# Sequential mutants of an antibody Fv against the PqqD protein

The target was the pyrroloquinoline quinone biosynthesis protein PqqD from a candidate-phylum bacterium. The binder was an antibody Fv, numbered sequentially along each chain.

Target sequence: MQLNILNKKPKRLWEWREYKKGSLIENGIVLNKTATFIWKLCDGKRSVNQIIREVLKKYNTSEERVKGDVLDWIETLLKEKTIELN

Starting binder, heavy and light chains: VH: EVQLVESGPALVKPTQTLTLTCSFSGFSLGTSLVAISWIRQPPGKALEWLALILAYEDIEYITYSSSLKTRLTISKDTSKSQVVLTMTNMDPVDTATYYCARGGVGSRYQPFIIDLWGRGTLVTVSS VL: QPVLTQPPSASGTPGQRVTISCSGSSSIMRRSFVSWYQQVPGTAPKLLIYGDDERPSGVPDRFSGSKSATSASLAISGLQSEDEADYYCAARDGSESRGTVFGGGTKLTVL

Backbone model:
């Protein structure tokens, strides 16, 4: 359930490299610039809610759009085994 | 049609440097998320991964087997559609079939899932 | 370095189901997808299973893969004489940015 995820603290499992258009996670996943920003916040110390708040500070768009995009990226990163939730 | 062909000497003397070339066609490094690996197999023994090069956009990512890192160099020559492996200080225990292989097709870990293997080239290290 | 461990050999008779195990640390199994390669003697390996349980086009559905917290399995149902080959598991070891790790291989004999 997405509400249960909001209190979890995603933690990166792979090293990564940054380039002009985003980043390459060393498990083979390519991220755009927005996803790279989210990825950098997945430090095992911030909850998904806290990540949403950081993205809201950076982007001038609705909370609903930001929440949806962050949850979509967290789900993708989990599916591809790039993060774990604690 | 996609192909990978290994080339290099069949016989190398101990202490010499081995140079192997992987010539590929039907795809390009740099325009899609594709990597080239080298893998070897001593006669009758297990596969051993040696090195990988990935070039994508302005990234070049290279990694080596930790046990052989000091002896290996991998590089690309995009003008010739080639990847080159050098291995220094060859020894008879390095006698093996050397494979060039492509990763970059598939839904998960695309550049690291090997979807195409060359036929391999036998390198014998002997006096 | 992390090691993928396979039994050195396996055997079965035609028509039987055989499984080949690939054991590793919980770190590599949790963080990586496992692939399997078949190598008929005298030939280059070919991709048999990727993403733990996915079959590439052209691989019969009697080959299947699965994975748990500490191991992966390749299952071959309806064993045939042409299945006699060496089988290797592989995974990406990202804990120290290493490349692909292969298991030691399993020689399958069809009796």
């Amino acid at each position: 359930m997405q509400l249960n995820i909001l209190n979890k603290k995603p933690k990166r499992l792979w090293e990564w490299r940054e380039y002009k258009k985003g980043s390459l996670i060393e498990n083979g996943i390519v991220l755009n610039k927005t996803a790279t920003f989210i990825w950098k916040l997945c430090d095992g110390k911030r909850s998904v809610n806290q990540i949403i708040r950081e993205v809201l500070k950076k982007y001038n768009t609705s909370e609903e759009r930001v929440k949806g995009d962050v949850l979509d990226w967290i789900e993708t990163l989990l599916k591809e085994k790039t993060i774990e939730l604690n | 049609e996609v192909q990978l062909v290994e080339s290099g000497p069949a016989l190398v003397k101990p202490t010499q440097t081995l140079t192997l070339t992987c010539s590929f066609s039907g795809f390009s490094l740099g325009t899609s998320l594709v990597a080239i690996s080298w893998i070897r197999q001593p006669p009758g023994k297990a596969l051993e991964w040696l090195a990988l090069i990935l070039a994508y956009e302005d990234i070049e990512y290279i990694t080596y087997s930790s046990s052989l890192k000091t002896r290996l160099t991998i590089s690309k020559d995009t003008s010739k559609s080639q990847v080159v492996l050098t291995m220094t200080n060859m020894d008879p225990v390095d006698t093996a079939t050397y494979y060039c292989a492509r990763g970059g097709v598939g839904s998960r870990y695309q550049p690291f899932i090997i979807d195409l293997w060359g036929r391999g080239t036998l390198v014998t290290v002997s006096s | 370095q992390p090691v993928l461990t396979q039994p050195p050999s396996a055997s079965g008779t035609p028509g039987q189901r055989v499984t080949i195990s690939c054991s590793g640390s919980s770190s590599i199994m949790r963080r990586s997808f496992v692939s399997w390669y078949q190598q008929v003697p005298g030939t280059a390996p070919k991709l048999l299973i990727y993403g733990d349980d996915e079959r590439p086009s052209g691989v019969p559905d009697r080959f299947s893969g699965s994975k748990s917290a500490t191991s992966a399995s390749l299952a071959i149902s309806g064993l045939q004489s042409e299945d006699e080959a060496d089988y290797y598991c592989a995974a990406r070891d990202g804990s120290e940015s290493r490349g692909t790790v292969f298991g030691g291989g399993t020689k399958l004999t069809v009796l």

All structures and outcomes below are model predictions; nothing here was measured.

In the starting design, the heavy chain covered target strand residues Arg17, Leu24, Gly28 and Val30 and the loop residues Tyr19, Lys21, Glu26 and Asn27. Heavy Leu33 and Tyr56 packed on Val30, and heavy Ile59 on Tyr19 and Leu24. The light chain sat over Leu13 and Trp14 and over the end of a helix, at Glu80 and Lys81. Light Arg30 formed a salt bridge with target Glu84.

## 1. Heavy Phe112 to Ala, light Asp52 to Trp

The binding call for heavy Phe112 to Ala with light Asp52 to Trp was a predicted loss, and the best design so far stayed as it was. Heavy Phe112, in CDR-H3, had packed on target Asn27 and Gly28; light Asp52, in CDR-L2, had only grazed Lys81. The mutant's pose was too uncertain to read new contacts. Ala offers far less surface than Phe, which may have contributed, but the swaps were not separated.

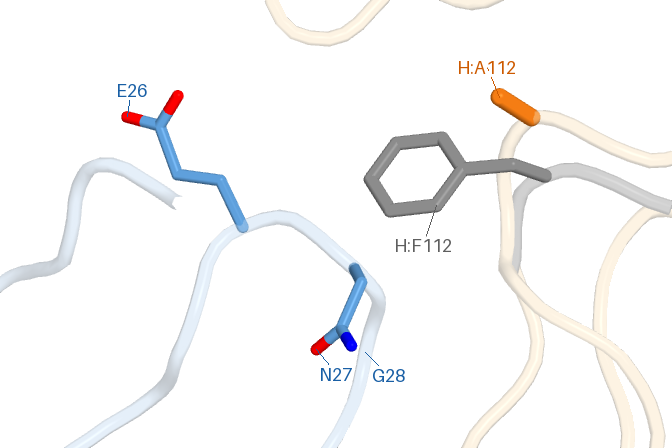
Heavy Phe112 to Ala near target Glu26, Asn27 and Gly28, with the old side chain in gray, the new one in orange and the target in blue. The close-ups each come from a single predicted structure, whose polar contacts are dashed; the text follows the consensus of the predictions, so the two can differ.

## 2. Heavy Tyr61 to Lys, light Phe33 to Tyr

The mutant carrying heavy Tyr61 to Lys and light Phe33 to Tyr was examined next. Predicted call: binding much reduced; neither swap was kept. Heavy Tyr61, in CDR-H2, had packed on target Arg17 and Glu26, and light Phe33, in CDR-L1, on Glu80 and Lys81. No trustworthy pose was available for the mutant. Lys may have suited the site poorly by placing a positive charge near Arg17, though the light-chain swap could also have mattered.

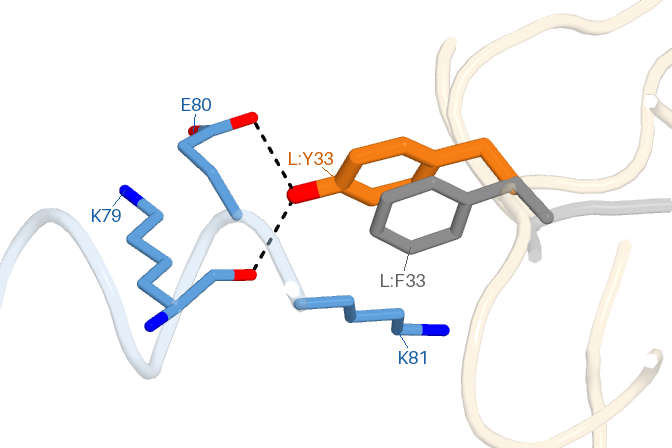
Light Phe33 to Tyr beside target Lys79, Glu80 and Lys81.

## 3. Heavy Leu33 to Phe, heavy Tyr61 to Phe, light Ser32 to Arg

Bearing heavy Leu33 to Phe, heavy Tyr61 to Phe and light Ser32 to Arg, the binder was predicted to bind with about the same strength, and the best design so far was retained. Heavy Phe33, in CDR-H1, kept the Val30 contact and added Leu24 and Gly28. Heavy Phe61 packed on Arg17 and Glu26, as Tyr had. Light Arg32 packed on Trp14, and the neighboring light Arg31 gained a salt bridge with Glu84. The contacts do not explain why these additions brought no predicted benefit.

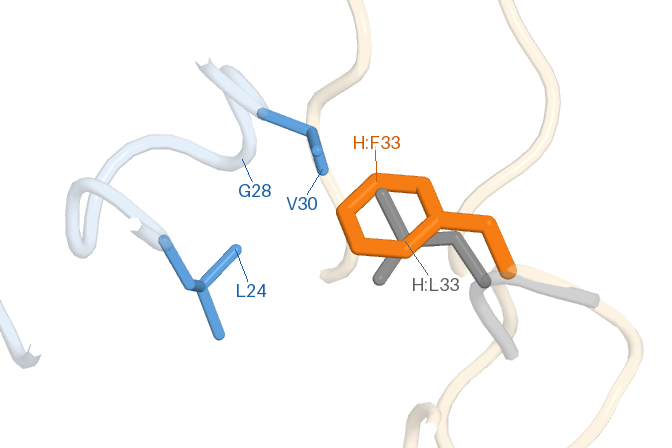
Heavy Leu33 to Phe against target Leu24, Gly28 and Val30.

## 4. Heavy Arg108 to Tyr, light Arg30 to Gly, light Phe33 to His

For the mutant with heavy Arg108 to Tyr, light Arg30 to Gly and light Phe33 to His, predicted binding probably persisted nearly unchanged; the swaps were not carried forward. Heavy Arg108, in CDR-H3, had made only slight contact with Glu80, and Tyr made none that lasted. Light Gly30 gave up the salt bridge with Glu84, while light His33 still packed on Glu80 and Lys81. Light Asp52 gained a salt bridge with Lys81, which may have offset the lost charge pairing.

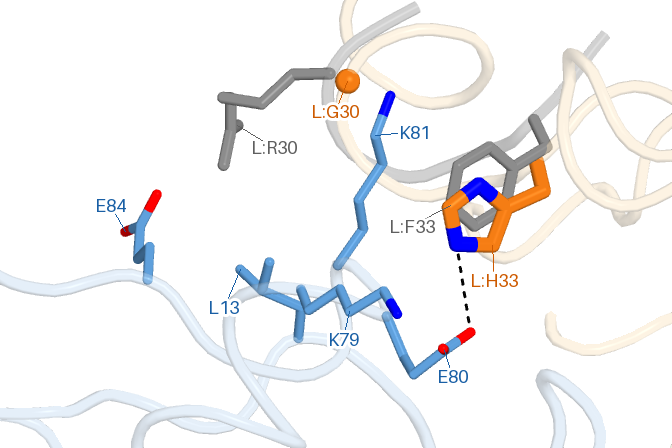
Light Phe33 to His and light Arg30 to Gly near target Leu13, Lys79, Glu80, Lys81 and Glu84.

## 5. Heavy Tyr61 to Phe, heavy Phe112 to Arg

The binding call for heavy Tyr61 to Phe with heavy Phe112 to Arg was a large predicted gain, and both swaps were carried forward. Heavy Phe61 now packed on a run of target residues from Glu15 to Arg17 and from Leu24 to Glu26, well beyond the reach of the earlier Tyr. Heavy Arg112 left Asn27 and Gly28, packed on Trp14 and formed a salt bridge with Glu26. Nonpolar packing and opposite charges may both have helped. Phe61 had brought no clear change in mutant 3, so it cannot be credited alone.

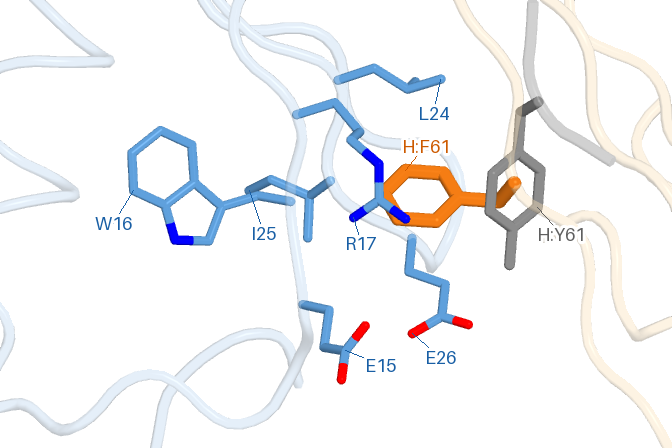
Heavy Tyr61 to Phe among target Glu15, Trp16, Arg17, Leu24, Ile25 and Glu26.

## 6. Heavy Ile59 to Phe, light Arg31 to Met, light Arg92 to Leu

The next mutant combined heavy Ile59 to Phe, light Arg31 to Met and light Arg92 to Leu. Predicted call: binding greatly reduced; the best design so far was unchanged. Heavy Ile59, in CDR-H2, had packed on Arg17, Tyr19 and Leu24. Light Arg31 had packed on Leu13 and paired with Glu84, while light Arg92, in CDR-L3, had packed on Trp14 and hydrogen-bonded to the backbone of Leu13. The new pose was not reliable. Met cannot replace the charge that Arg31 offered Glu84, a plausible part of the loss.

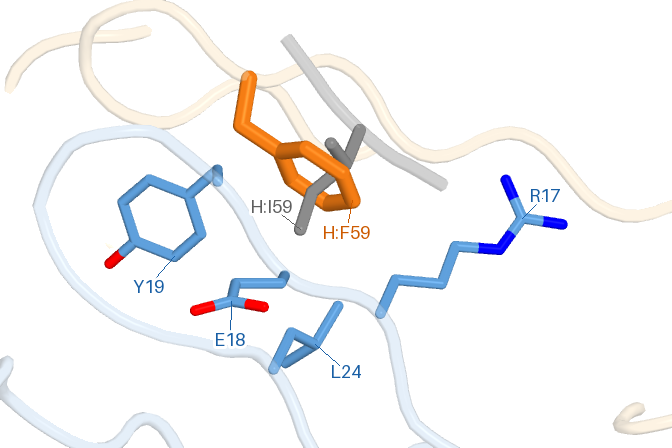
Heavy Ile59 to Phe near target Arg17, Glu18, Tyr19 and Leu24.

## 7. Heavy Pro111 to Lys, heavy Arg112 to Tyr, light Asp93 to Leu

Bearing heavy Pro111 to Lys, heavy Arg112 to Tyr and light Asp93 to Leu, the binder was predicted to bind more strongly, and all three swaps entered the best design so far. Heavy Tyr112 returned to packing on Asn27 and Gly28, giving up Arg112's contacts with Trp14 and Glu26. Heavy Lys111 touched Asn27 only lightly, where Pro had packed on Asn27 and Gly28. Light Leu93 lightly met Trp14. Backbone hydrogen bonds appeared from light Ser32 to Lys81 and between light Ser95 and Leu13. The aromatic packing of Tyr112 may have helped, but no swap was isolated.

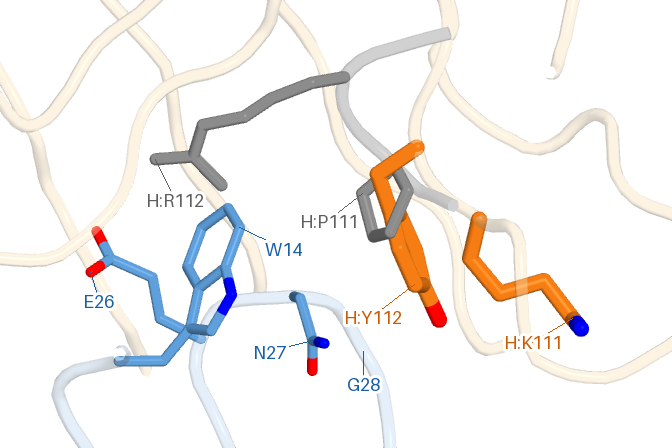
Heavy Arg112 to Tyr and heavy Pro111 to Lys near target Trp14, Glu26, Asn27 and Gly28.

## 8. Heavy Leu54 to Ile, heavy Gly103 to Ala

For the mutant with heavy Leu54 to Ile and heavy Gly103 to Ala, predicted binding probably improved, and both swaps were carried forward. Heavy Ile54, in CDR-H2, touched Leu24 and Glu26 more lightly than Leu had packed on Leu24. Position 103, in CDR-H3, had no steady target contact before or after. Elsewhere, heavy Tyr56 gained packing on Leu24, and heavy Gln110 packed on Asn27 and hydrogen-bonded to the backbone of Glu80. Contacts at the swapped positions do not account for the gain.

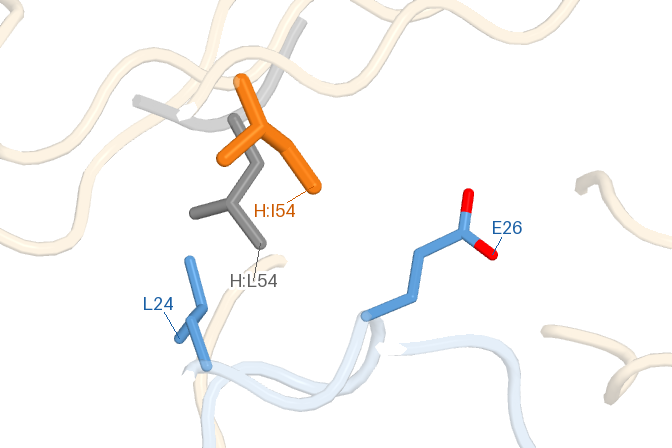
Heavy Leu54 to Ile beside target Leu24 and Glu26.

## 9. Heavy Ile54 to Val, heavy Tyr56 to Val, heavy Ile59 to Leu

The binding call for heavy Ile54 to Val, heavy Tyr56 to Val and heavy Ile59 to Leu was a large predicted loss, so none was kept. Heavy Val54 still touched Leu24 but no longer Glu26. Heavy Val56 kept Leu24 and lost Val30, and heavy Leu59 kept Arg17 and Leu24 but lost Tyr19. Heavy Leu33 also lost its packing on Val30. The smaller, non-aromatic Val56 may have left this nonpolar patch less well covered, though three swaps changed together.

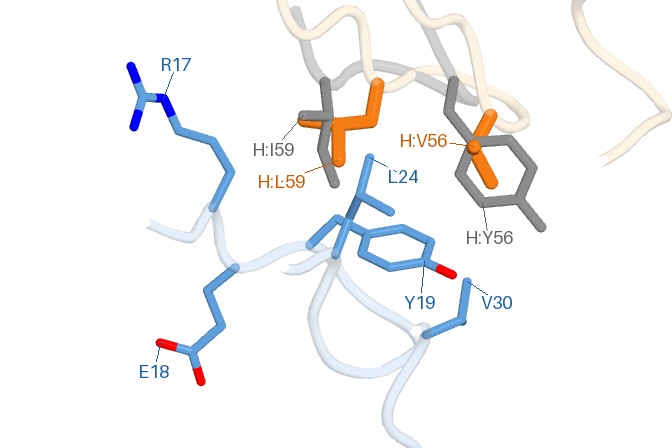
Heavy Ile59 to Leu and heavy Tyr56 to Val near target Arg17, Glu18, Tyr19, Leu24 and Val30.

## 10. Light Ser32 to Arg, light Gly94 to Lys

The mutant with light Ser32 to Arg and light Gly94 to Lys followed. Predicted call: binding greatly reduced; the best design so far stood. Both new side chains packed on Trp14, and light Arg32 hydrogen-bonded to the backbone of Leu13. In exchange, light Ser32's backbone hydrogen bond to Lys81, light Asp52's salt bridge with Lys81 and light Ser95's backbone pairing with Leu13 all disappeared. Two added positive charges near Lys81 may have been unfavorable together; Arg32 had made little difference in mutant 3.

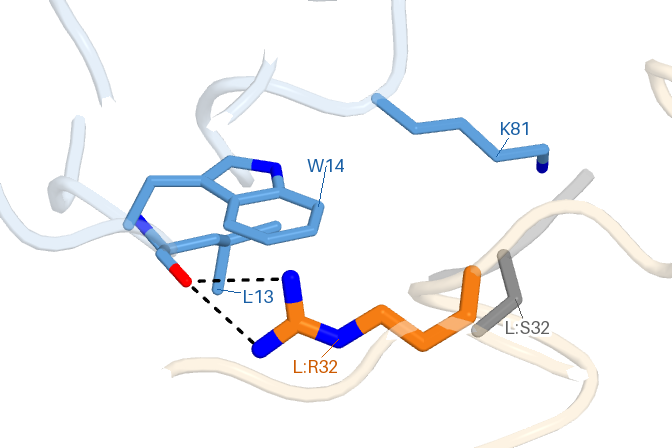
Light Ser32 to Arg near target Leu13, Trp14 and Lys81.

## 11. Heavy Tyr56 to Glu, light Arg98 to Asn

Bearing heavy Tyr56 to Glu and light Arg98 to Asn, the binder was predicted to bind much less strongly, and neither swap was kept. Heavy Glu56 still packed on Leu24 but lost Val30. Light Arg98, in CDR-L3, had packed on Glu15 and formed a salt bridge with Glu26; Asn made no steady contact. A charge beside nonpolar residues and the loss of a positive partner for Glu26 are both plausible causes, not separated here.

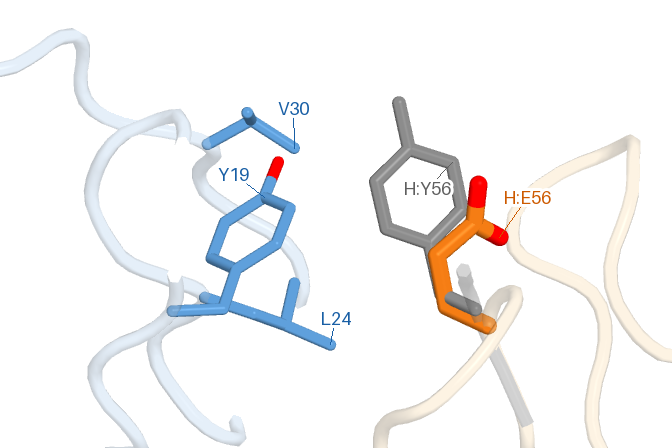
Heavy Tyr56 to Glu near target Tyr19, Leu24 and Val30.

## 12. Heavy Tyr109 to Lys, heavy Gln110 to Leu

For the mutant with heavy Tyr109 to Lys and heavy Gln110 to Leu, predicted binding probably deteriorated, and the best design so far was retained. Heavy Tyr109, in CDR-H3, had packed on Ile29, Thr76 and Glu80; Lys109 kept only a backbone hydrogen bond to Glu80. Heavy Gln110 had packed on Asn27, Ile29 and Glu80 and hydrogen-bonded to Glu80, whereas Leu made no steady contact. Leu's nonpolar side chain cannot hydrogen-bond to Glu80, which may explain part of the loss.

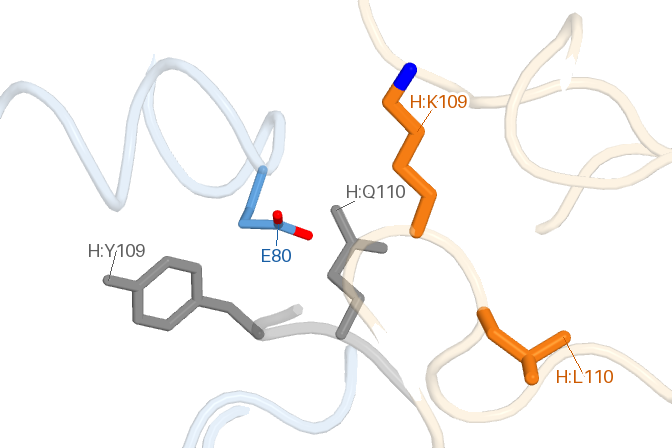
Heavy Tyr109 to Lys and heavy Gln110 to Leu near target Glu80, with the old binder laid onto the new pose.

## 13. Heavy Ile59 to Glu, heavy Gln110 to Ser, light Leu93 to Phe

The binding call for heavy Ile59 to Glu, heavy Gln110 to Ser and light Leu93 to Phe was a large predicted loss, and none was carried forward. Heavy Glu59 kept Tyr19 but lost Arg17 and Leu24. Heavy Ser110 still packed on Asn27 and hydrogen-bonded to Glu80, but lost Ile29. Light Phe93 touched Trp14 as lightly as Leu had. A charged side chain in place of Ile59, beside nonpolar Leu24, is a likely contributor, though not an isolated one.

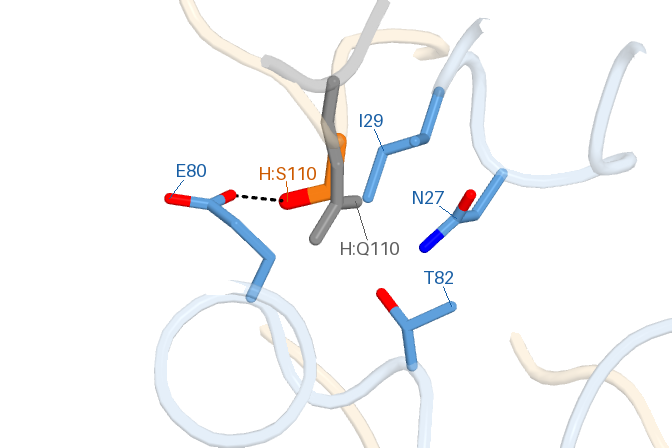
Heavy Gln110 to Ser near target Asn27, Ile29, Glu80 and Thr82.

## 14. Heavy Ser107 to Asp, heavy Tyr112 to Glu

The mutant with heavy Ser107 to Asp and heavy Tyr112 to Glu was then examined. Predicted call: binding greatly reduced; the best design so far was unchanged. Heavy Ser107, in CDR-H3, had hydrogen-bonded to Glu80, and heavy Tyr112 had packed on Asn27 and Gly28; neither replacement made steady contact. Heavy Lys111 gained a salt bridge with Glu80 but lost its backbone pairing with Asn27. Asp107 may have been repelled by the like charge of Glu80.

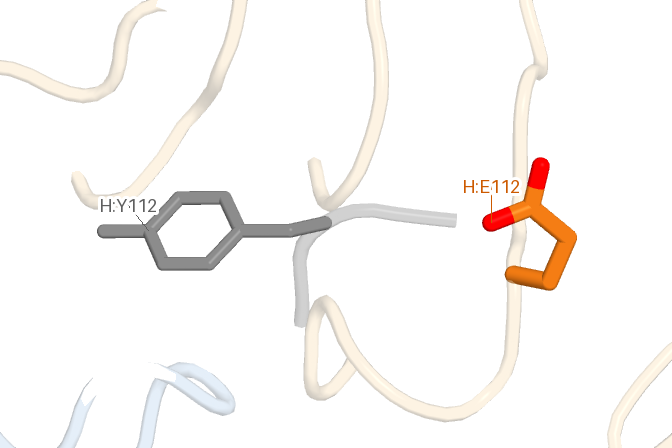
Heavy Tyr112 to Glu, with the old binder laid onto the new pose and no target residue close enough to be drawn.

## 15. Heavy Phe61 to Tyr, light Leu93 to Asp

Bearing heavy Phe61 to Tyr and light Leu93 to Asp, both returns to the starting residues, the binder was predicted to bind much less strongly, and neither was kept. Heavy Tyr61 packed only on Arg17 and Glu26, losing Glu15, Trp16, Leu24 and Ile25. Light Asp93 touched Trp14 lightly, as Leu had. Heavy Tyr109 also lost Ile29 and Thr76. The more polar Tyr may have suited the nonpolar part of this surface less well than Phe.

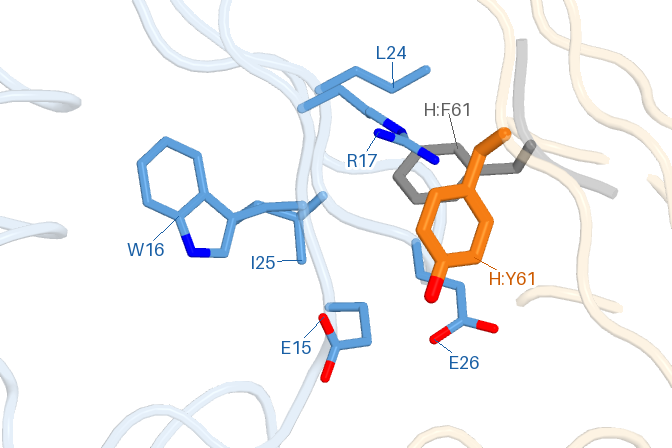
Heavy Phe61 to Tyr among target Glu15, Trp16, Arg17, Leu24, Ile25 and Glu26.

## Final design

The best design overall was mutant 8, predicted to bind far more strongly than the start. It combined heavy Ile54, Phe61, Ala103, Lys111 and Tyr112 with light Leu93.

Final binder, heavy and light chains: VH: EVQLVESGPALVKPTQTLTLTCSFSGFSLGTSLVAISWIRQPPGKALEWLALIIAYEDIEFITYSSSLKTRLTISKDTSKSQVVLTMTNMDPVDTATYYCARAGVGSRYQKYIIDLWGRGTLVTVSS VL: QPVLTQPPSASGTPGQRVTISCSGSSSIMRRSFVSWYQQVPGTAPKLLIYGDDERPSGVPDRFSGSKSATSASLAISGLQSEDEADYYCAARLGSESRGTVFGGGTKLTVL

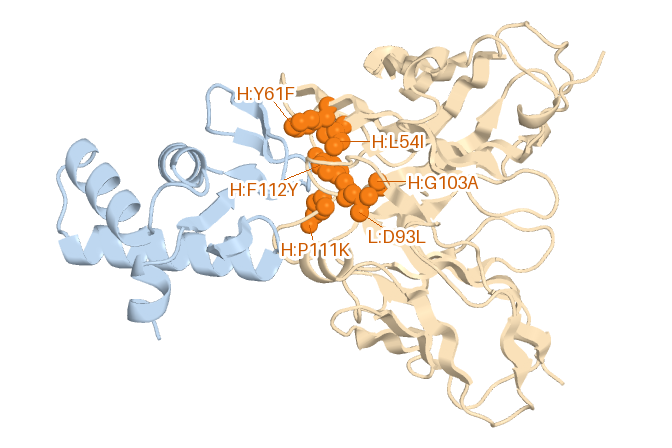
The whole final complex, with the target in pale blue, the binder in pale orange and the side chains that differ from the start as orange spheres.

## What this target wants from a binder

The predictions favor a nonpolar and aromatic heavy-chain surface over Leu24 to Val30. Position 61 appeared to prefer Phe, although its benefit depended on the accompanying design. Tyr56 and Ile59 were best left alone: every mutant that changed either was predicted to be much worse, always with other swaps present. At position 112 an aromatic residue looked suitable; Arg also appeared in an improved design, while Ala and Glu appeared in weaker ones.

Around target Glu80, the predictions favor heavy Ser107, Tyr109 and Gln110, which combine hydrogen bonding with packing. On the light chain, Arg31 and Arg98 supply positive charge to Glu84 and Glu26, and Arg92 packs on Trp14. Asp52 offers Lys81 an opposite charge.

The predictions advise against acidic residues at heavy 56, 59, 107 and 112, and against adding positive charge at light 32 and 94 together. Because swaps were always tested in combination, these remain preferences to test singly.